Side-chain changes in a nanobody against the ribonuclease P protein component

The target is the ribonuclease P protein component from Acidobacteriota, possibly a single domain of it.

Target sequence: MRHTLRPHERVRRRPEFLQAYEQGRKHHARFMTMFARECSLPAARLGVSATRKFGPAVVRNRAKRRARELFRHHKPMPGVDLVIIPRRGFDTVAFQELVTDFLSALRRLRVRVVANEGMAT

Starting nanobody, numbered sequentially along the chain: EVQLVESGGGLVQAGGSLRLFCAASGFTFSSSNMAWLRQAPGKRREWVALINSKGETNYADSVKDRFTISRDNAKNTVSLQMNSLKPEDTAIYFCARWTGFRFDLWGQGTQVTVSS

A model of the two together, with the target as the first chain:
């Protein structure tokens, strides 16, 4: 998968977003609010809630693309629904700042990521 | 009392196959999500395969289409069929229980060595 999420890797339905908001662990990070909820699916999934209050369609689509890139490169372990609500700056800040913020949020929520490459320890 | 015990490891030539087994005891196996992980020398432990309580599966990209995880709820076992083995698959393989946020029960591991 070059740069997209498969349909089974997306949180798409409103009830599923609501479950994450109501039942999930929550963290207000610098550029995003993140929710993480355990689910019974054998995959990690990403939902992005970028409403009209965040910006026009072009801005919202940029935020969604950046969120998907974060998730693809730092994918959580299967069995977690992750929901991101972008905050001011999410669409414009340097991508490395988003990576730092994203990984810090995952750590705060105790969400583990899949190691894609081995490193000596 | 609560434990996971792996078996089936060994030495195999590249291109060969092995089947690992994990026997679970002391908990409600049929409602648990189970996984295989591995740790190669000098590397971090990495996830390999997962099977949820409904039998749905997922795999790390590095083993997809070569490895198959399965479960037998009647025997409280999870297994990993490993085909087309490569030297880079050499590792200690661990069976674990997965909660969605952490691995909260581990086996002792079984060594798999793939020679070229």
């Amino acid at each position: 998968m070059r740069h997209t999420l498969r349909p089974h890797e997306r949180v798409r339905r409103r009830p599923e977003f609501l479950q994450a908001y109501e039942q999930g662990r929550k963290h207000h990070a610098r550029f995003m609010t993140m929710f993480a909820r355990e689910c019974s699916l054998p995959a990690a999934r990403l939902g992005v809630s970028a409403t009209r209050k965040f910006g026009p369609a072009v801005v919202r689509n940029r935020a969604k693309r950046r969120a998907r890139e974060l998730f693809r490169h730092h994918k959580p372990m299967p069995g977690v629904d992750l929901v991101i609500i972008p905050r001011r700056g999410f669409d414009t800040v340097a991508f490395q700042e988003l990576v730092t913020d994203f990984l810090s949020a995952l750590r705060r929520l105790r969400v583990r990521v899949v190691a894609n490459e081995g490193m000596a320890t | 009392e609560v434990q996971l015990v792996e078996s089936g490891g060994g030495l195999v030539q590249a291109g060969g196959s092995l089947r690992l087994f994990c026997a679970a005891s002391g908990f409600t196996f049929s409602s648990s999500n189970m996984a295989w992980l591995r740790q190669a020398p000098g590397k971090r432990r990495e996830w390999v395969a997962l099977i949820n309580s409904k039998g749905e599966t997922n795999y790390a990209d590095s083993v997809k289409d070569r490895f198959t995880i399965s479960r037998d709820n009647a025997k409280n076992t999870v297994s990993l069929q490993m085909n087309s083995l490569k030297p880079e698959d050499t590792a200690i393989y661990f069976c674990a229980r997965w909660t969605g946020f952490r691995f909260d029960l581990w086996g002792q591991g079984t060594q798999v060595t793939v020679s070229s």

All structures and outcomes here are computed predictions, and none comes from an experiment.

What does E56V do in the binder's CDR2? Result: the design ranks lower than the starting baseline. Glu56 rests against the target's Pro42, but with valine the binder has no reliable modelled placement. A short side chain that branches close to the backbone may fit this spot poorly.

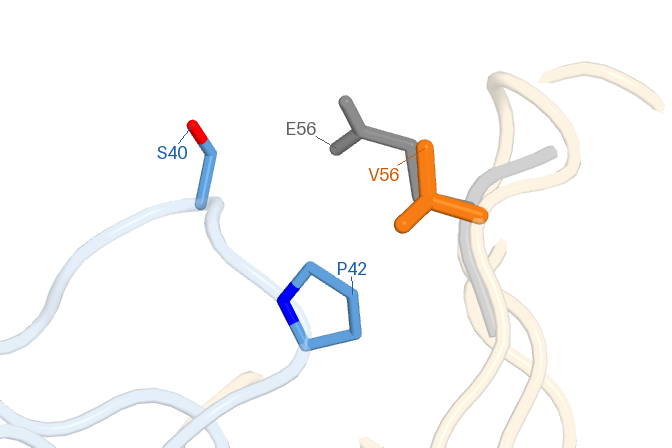
E56V near the target's Ser40 and Pro42, with the old side chain gray, the new one orange and target residues blue. Dashes in these pictures mark polar contacts in a single prediction; a bond that most other predictions lack is treated as absent in the text.

What about N52T in CDR2 with R102H in CDR3? Result: the pair is expected to hurt. The binder's Asn52 hydrogen bonds to the backbone of the target's Ser40, while its Arg102 only grazes the target's Arg112. The new design cannot be placed with confidence. Threonine may be too short to keep the bond, though this design cannot separate the changes.

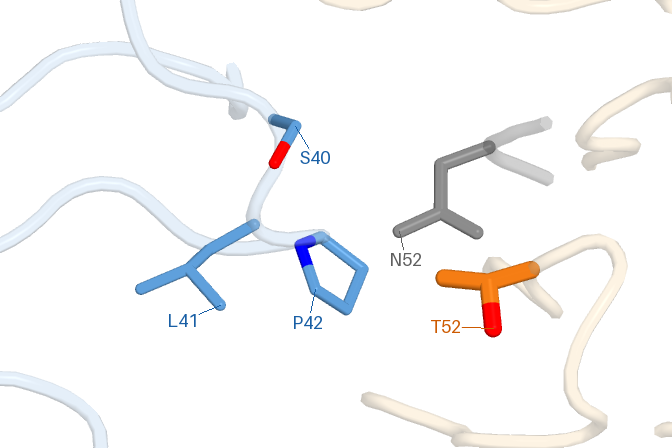
N52T beside the target's Ser40, Leu41 and Pro42.

How does N52L fare alongside W98H in CDR3? Result: this design ranks below the baseline. Leucine's side chain cannot hydrogen bond to Ser40, and histidine offers less surface than Trp98, which lies against the target's Met77 and Arg112. Either loss could explain why the predicted pose becomes uncertain.

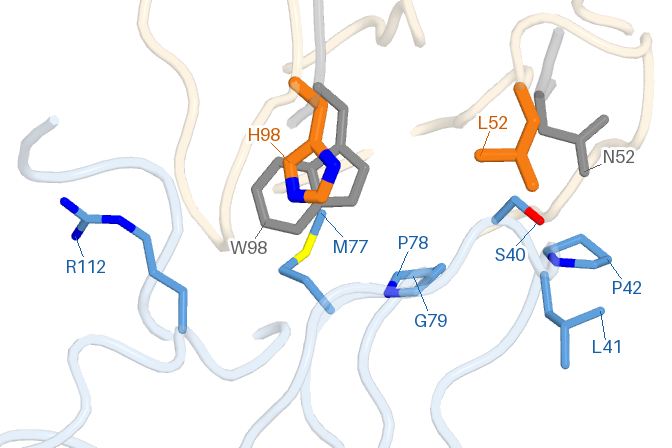
N52L and W98H with the target's Ser40 to Pro42, Met77 to Gly79 and Arg112.

What happens with G100L and R102N, both in CDR3? Result: together they are expected to hurt. The binder's Gly100 brushes the target's Glu38, Pro78, Gly79 and Val80, and its Arg102 skims Arg112. No dependable pose emerges after the changes. Leucine might crowd the space around position 100, but its effect is not isolated.

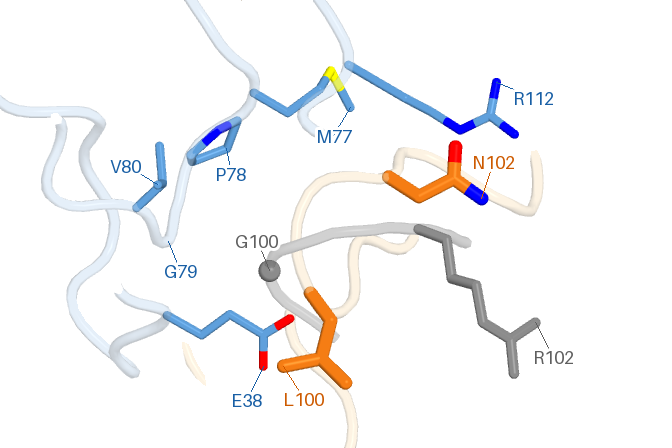
G100L and R102N near the target's Glu38, Met77 to Val80 and Arg112.

What does R102H do alone? Result: it ranks about level with the baseline. The faint touch on the target's Arg112 gives way to no consistent contact, apparently at little cost. This points to N52T as the likelier problem in the earlier pairing.

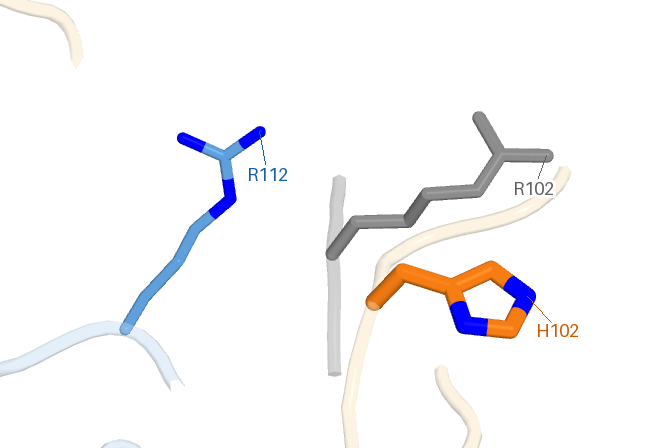
R102H next to the target's Arg112.

How about E56F in CDR2 with T99Y in CDR3? Result: the ranking is essentially unchanged. Phe56 keeps the contact with the target's Pro42 and extends it to Leu41, and the binder's Phe103 picks up the target's Glu117. Tyr99 makes no lasting contact, where threonine had grazed Glu38. The extra packing brings no net gain, so the starting design remains the baseline.

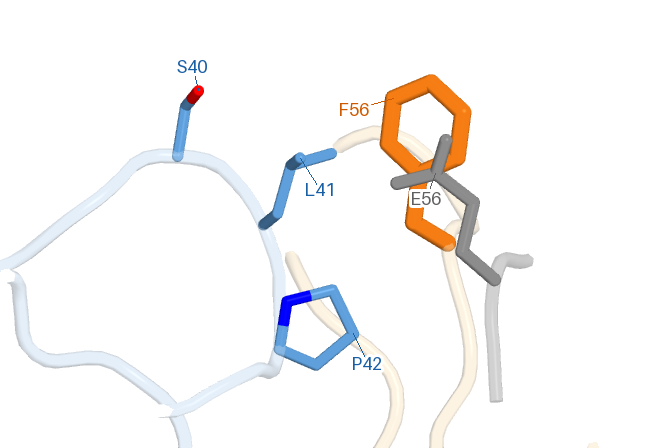
E56F beside the target's Ser40, Leu41 and Pro42.

What does T57F do in CDR2? Result: it ranks higher and becomes the new baseline. Threonine and phenylalanine both make only glancing contact with the target's Pro42, so the contacts do not explain the gain.

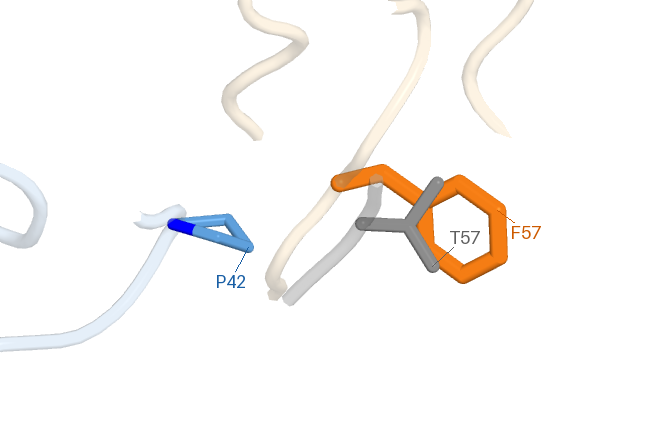
T57F near the target's Pro42.

What happens when E56V is paired with F101Q in CDR3? Result: the design ranks far lower than the T57F baseline. The binder's Glu56 had been lying on Pro42, and its Phe101 against the target's Arg25, Arg37, Glu38 and Val111. The new design has no trustworthy placement. E56V already hurt by itself, so glutamine's share is unclear from this pair.

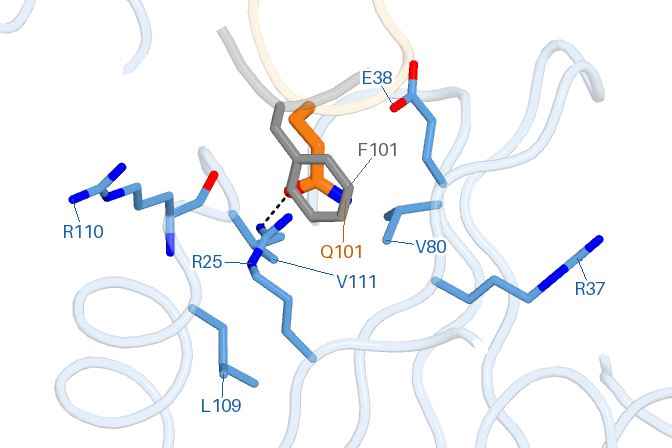
F101Q among the target's Arg25, Arg37, Glu38, Val80 and Leu109 to Val111.

And F101Q by itself? Result: it is expected to hurt a great deal. The pose again becomes uncertain. An aromatic ring can pack against valine and the carbon stems of arginine and glutamate, and in this version of the loop, with Gly100 next door, glutamine seems unable to make up for that surface.

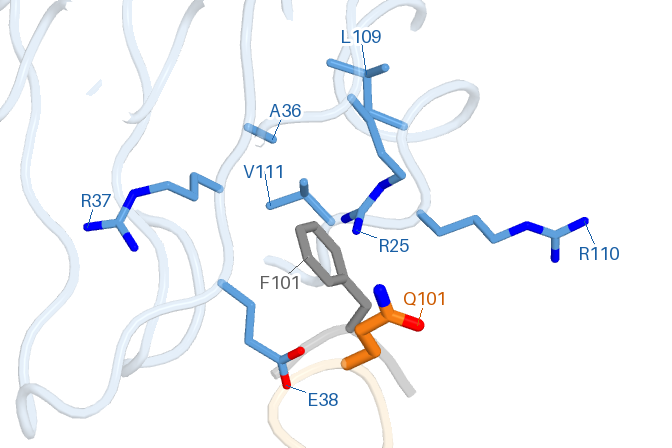
F101Q with the target's Arg25, Ala36 to Glu38 and Leu109 to Val111.

What about G100A together with F101Q? Result: this design ranks far higher, and both changes join T57F in the baseline. The binder shifts on the target. Ala100 packs against the target's Glu38, which glycine only brushed. Gln101 gives up phenylalanine's patch and settles against Met77, Gly79, Val80 and Arg112, hydrogen bonding to the backbone of Met77 and Arg112.

Since F101Q alone hurts, glutamine's value depends on its neighbor. Alanine restricts the backbone more than glycine does, and may hold the loop where the glutamine amide can find its partners. G100A is not tested alone, so the credit belongs to the pair.

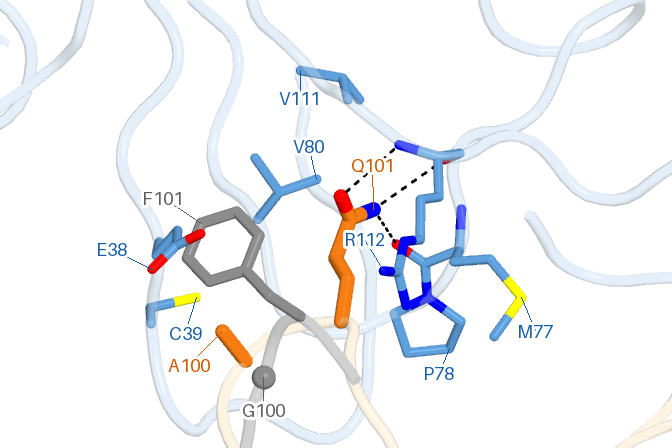
G100A and F101Q, with the earlier binder overlaid on this design's pose, near the target's Glu38, Met77, Pro78, Val80 and Arg112.

What does N58Y do in CDR2? Result: a large drop in rank follows. The binder's Asn58 both packs on the target's Pro42 and hydrogen bonds to its backbone. Tyrosine still touches Pro42 and reaches His8, but the bond disappears, and the binder's framework Trp47 loses contact with Met77. The larger ring apparently cannot replace a well-placed polar contact.

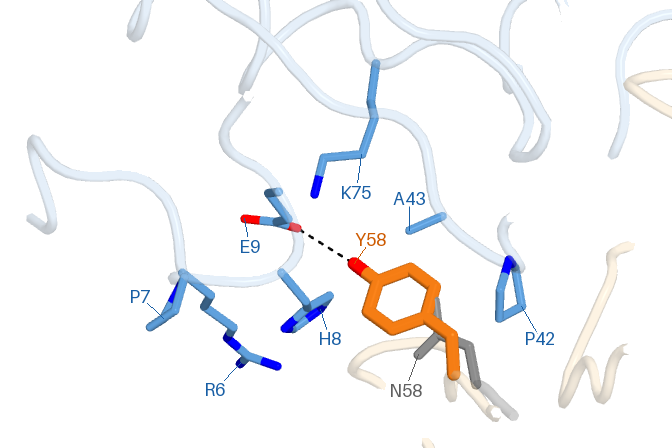
N58Y with the target's Arg6 to Glu9, Pro42, Ala43 and Lys75.

How does N33Y in CDR1 fare with A100S in CDR3? Result: the pair ranks far below the baseline. Tyr33 packs on the target's Ser40 and bonds to its backbone, where asparagine hardly reached, while Ser100 keeps only a light touch on Glu38.

The binder also shifts. Its Trp98 leaves Ser40 and Pro42 for Met77, its Gln101 stops packing on Met77, and both hydrogen bond to the backbone of Pro78. New bonds evidently need not make up for disturbed packing, though neither change can be singled out.

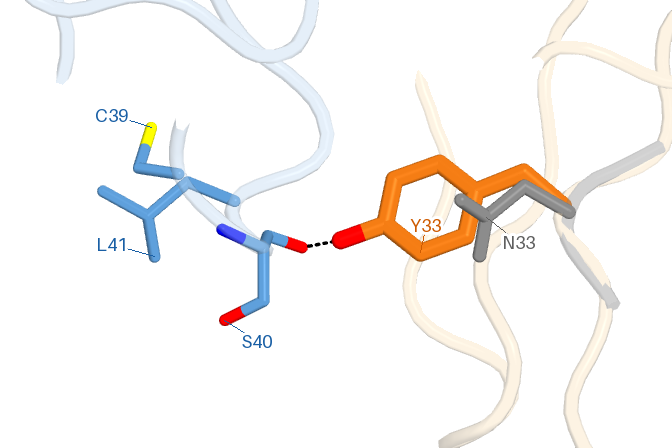
N33Y near the target's Cys39, Ser40 and Leu41, with the baseline binder overlaid on this design's pose.

What happens with L50D in CDR2? Result: it is expected to hurt badly. The binder's Leu50 sits against the target's Pro42 and Pro78, and with aspartate no convincing pose is found. Proline rings suit a nonpolar neighbor, and burying a charge against them is probably costly.

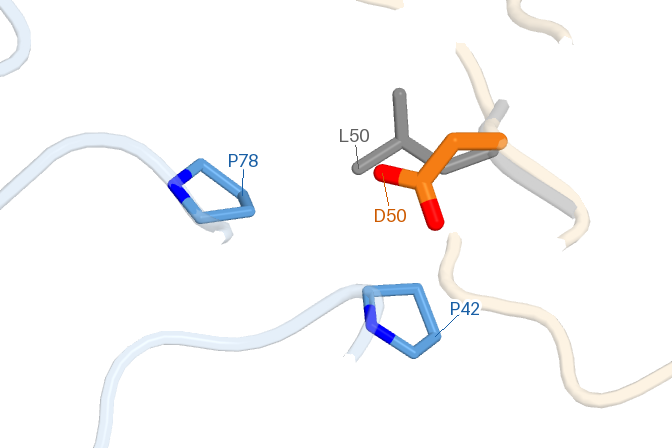
L50D, overlaid on the baseline pose, with the target's Pro42 and Pro78.

How does N58L fare? Result: it ranks much lower. Leucine keeps the packing on the target's Pro42 and adds Pro78, but loses the hydrogen bond. It is close to asparagine in size, so the missing bond, shared with the tyrosine design, is a likelier cause than bulk.

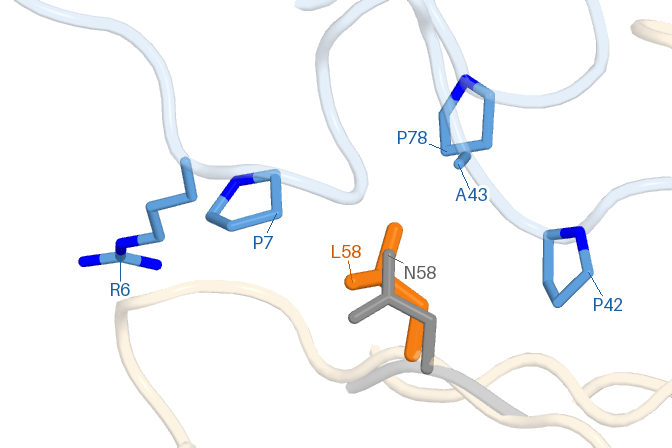
N58L with the target's Arg6, Pro7, Pro42, Ala43 and Pro78.

What about N58Y with Q101N? Result: the combination falls far below the baseline in rank, and the binder's placement is uncertain. Asparagine keeps glutamine's amide but is one carbon shorter, so it may not reach the backbone of the target's Met77 and Arg112. N58Y, which removes the bond to Pro42, is already very damaging alone, so the cost of Q101N is unknown.

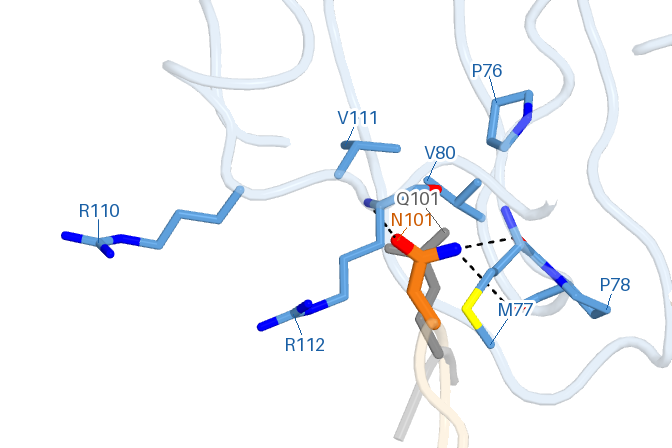
Q101N near the target's Pro76 to Pro78, Val80 and Arg110 to Arg112.

What does E56Q do? Result: it is expected to make little difference, and the baseline stays. Glutamine rests on the target's Pro42 as glutamate does. The negative charge seems dispensable, and with valine hurting and phenylalanine tolerated in a pair, reach or shape probably matters more.

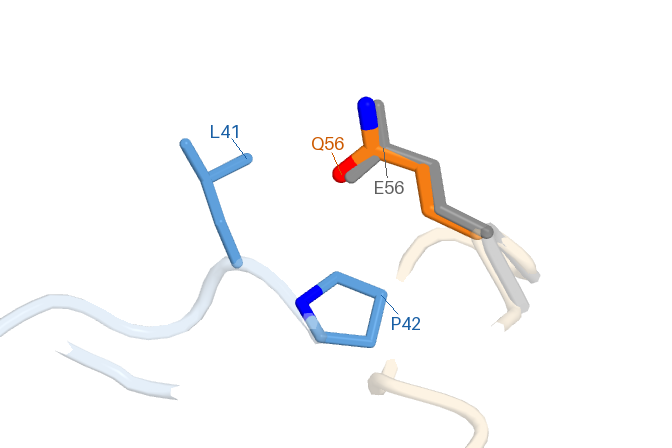
E56Q beside the target's Leu41 and Pro42.

What happens with N58D and Q101T? Result: the design ranks far lower, with no well-defined pose. Aspartate lacks the amide hydrogens that Asn58 presumably offers to the carbonyl of the target's Pro42. Threonine is much shorter than the glutamine that bonds to Met77 and Arg112. Either change could be responsible.

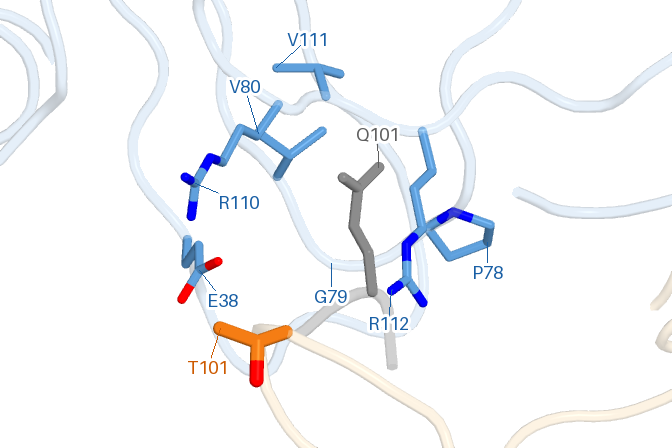
Q101T, overlaid on the baseline pose, with the target's Glu38, Pro78 to Val80 and Arg110 to Arg112.

The best design overall carries T57F, G100A and F101Q. It ranks far higher than the starting nanobody, and its interface is predicted with confidence.

Final sequence: EVQLVESGGGLVQAGGSLRLFCAASGFTFSSSNMAWLRQAPGKRREWVALINSKGEFNYADSVKDRFTISRDNAKNTVSLQMNSLKPEDTAIYFCARWTAQRFDLWGQGTQVTVSS

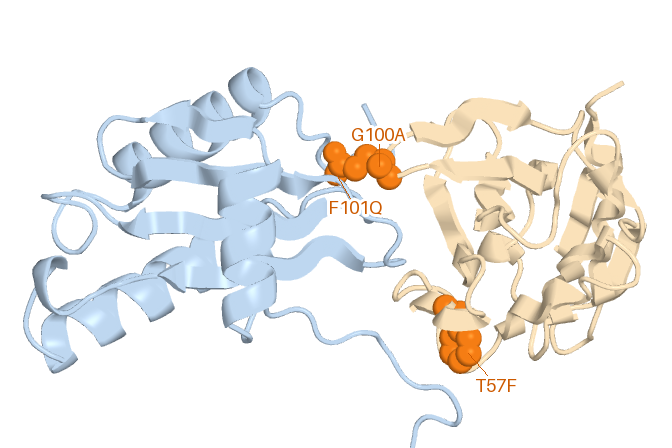
The final complex, with the target pale blue, the binder pale orange and the side chains that differ from the start as orange spheres.

So what does this target want from a binder? The predictions favor nonpolar packing around its Pro42, Met77 and Pro78, combined with amides that can reach its exposed backbone. The binder's Leu50 covers both prolines, Trp47 lies on Met77 and Pro78, Phe103 on Met77, and Trp98 along Ser40 to Pro42. Asn58 bonds to the backbone of Pro42 and Asn52 to that of Ser40, with the evidence for keeping asparagine clearest at position 58.

In CDR3, the predictions favor Ala100 and Gln101 as a unit, with the small side chain against the target's Glu38 and the long amide reaching Met77 and Arg112. Phe57 is favored too, for reasons the contacts do not reveal. Position 56 accepts glutamate or glutamine against Pro42, and position 102 tolerates histidine, at least in the starting design.

The changes the predictions advise against are aspartate at 50, valine at 56, glutamine at 101 while glycine remains at 100, and any trade of Asn58's hydrogen bond for more packing.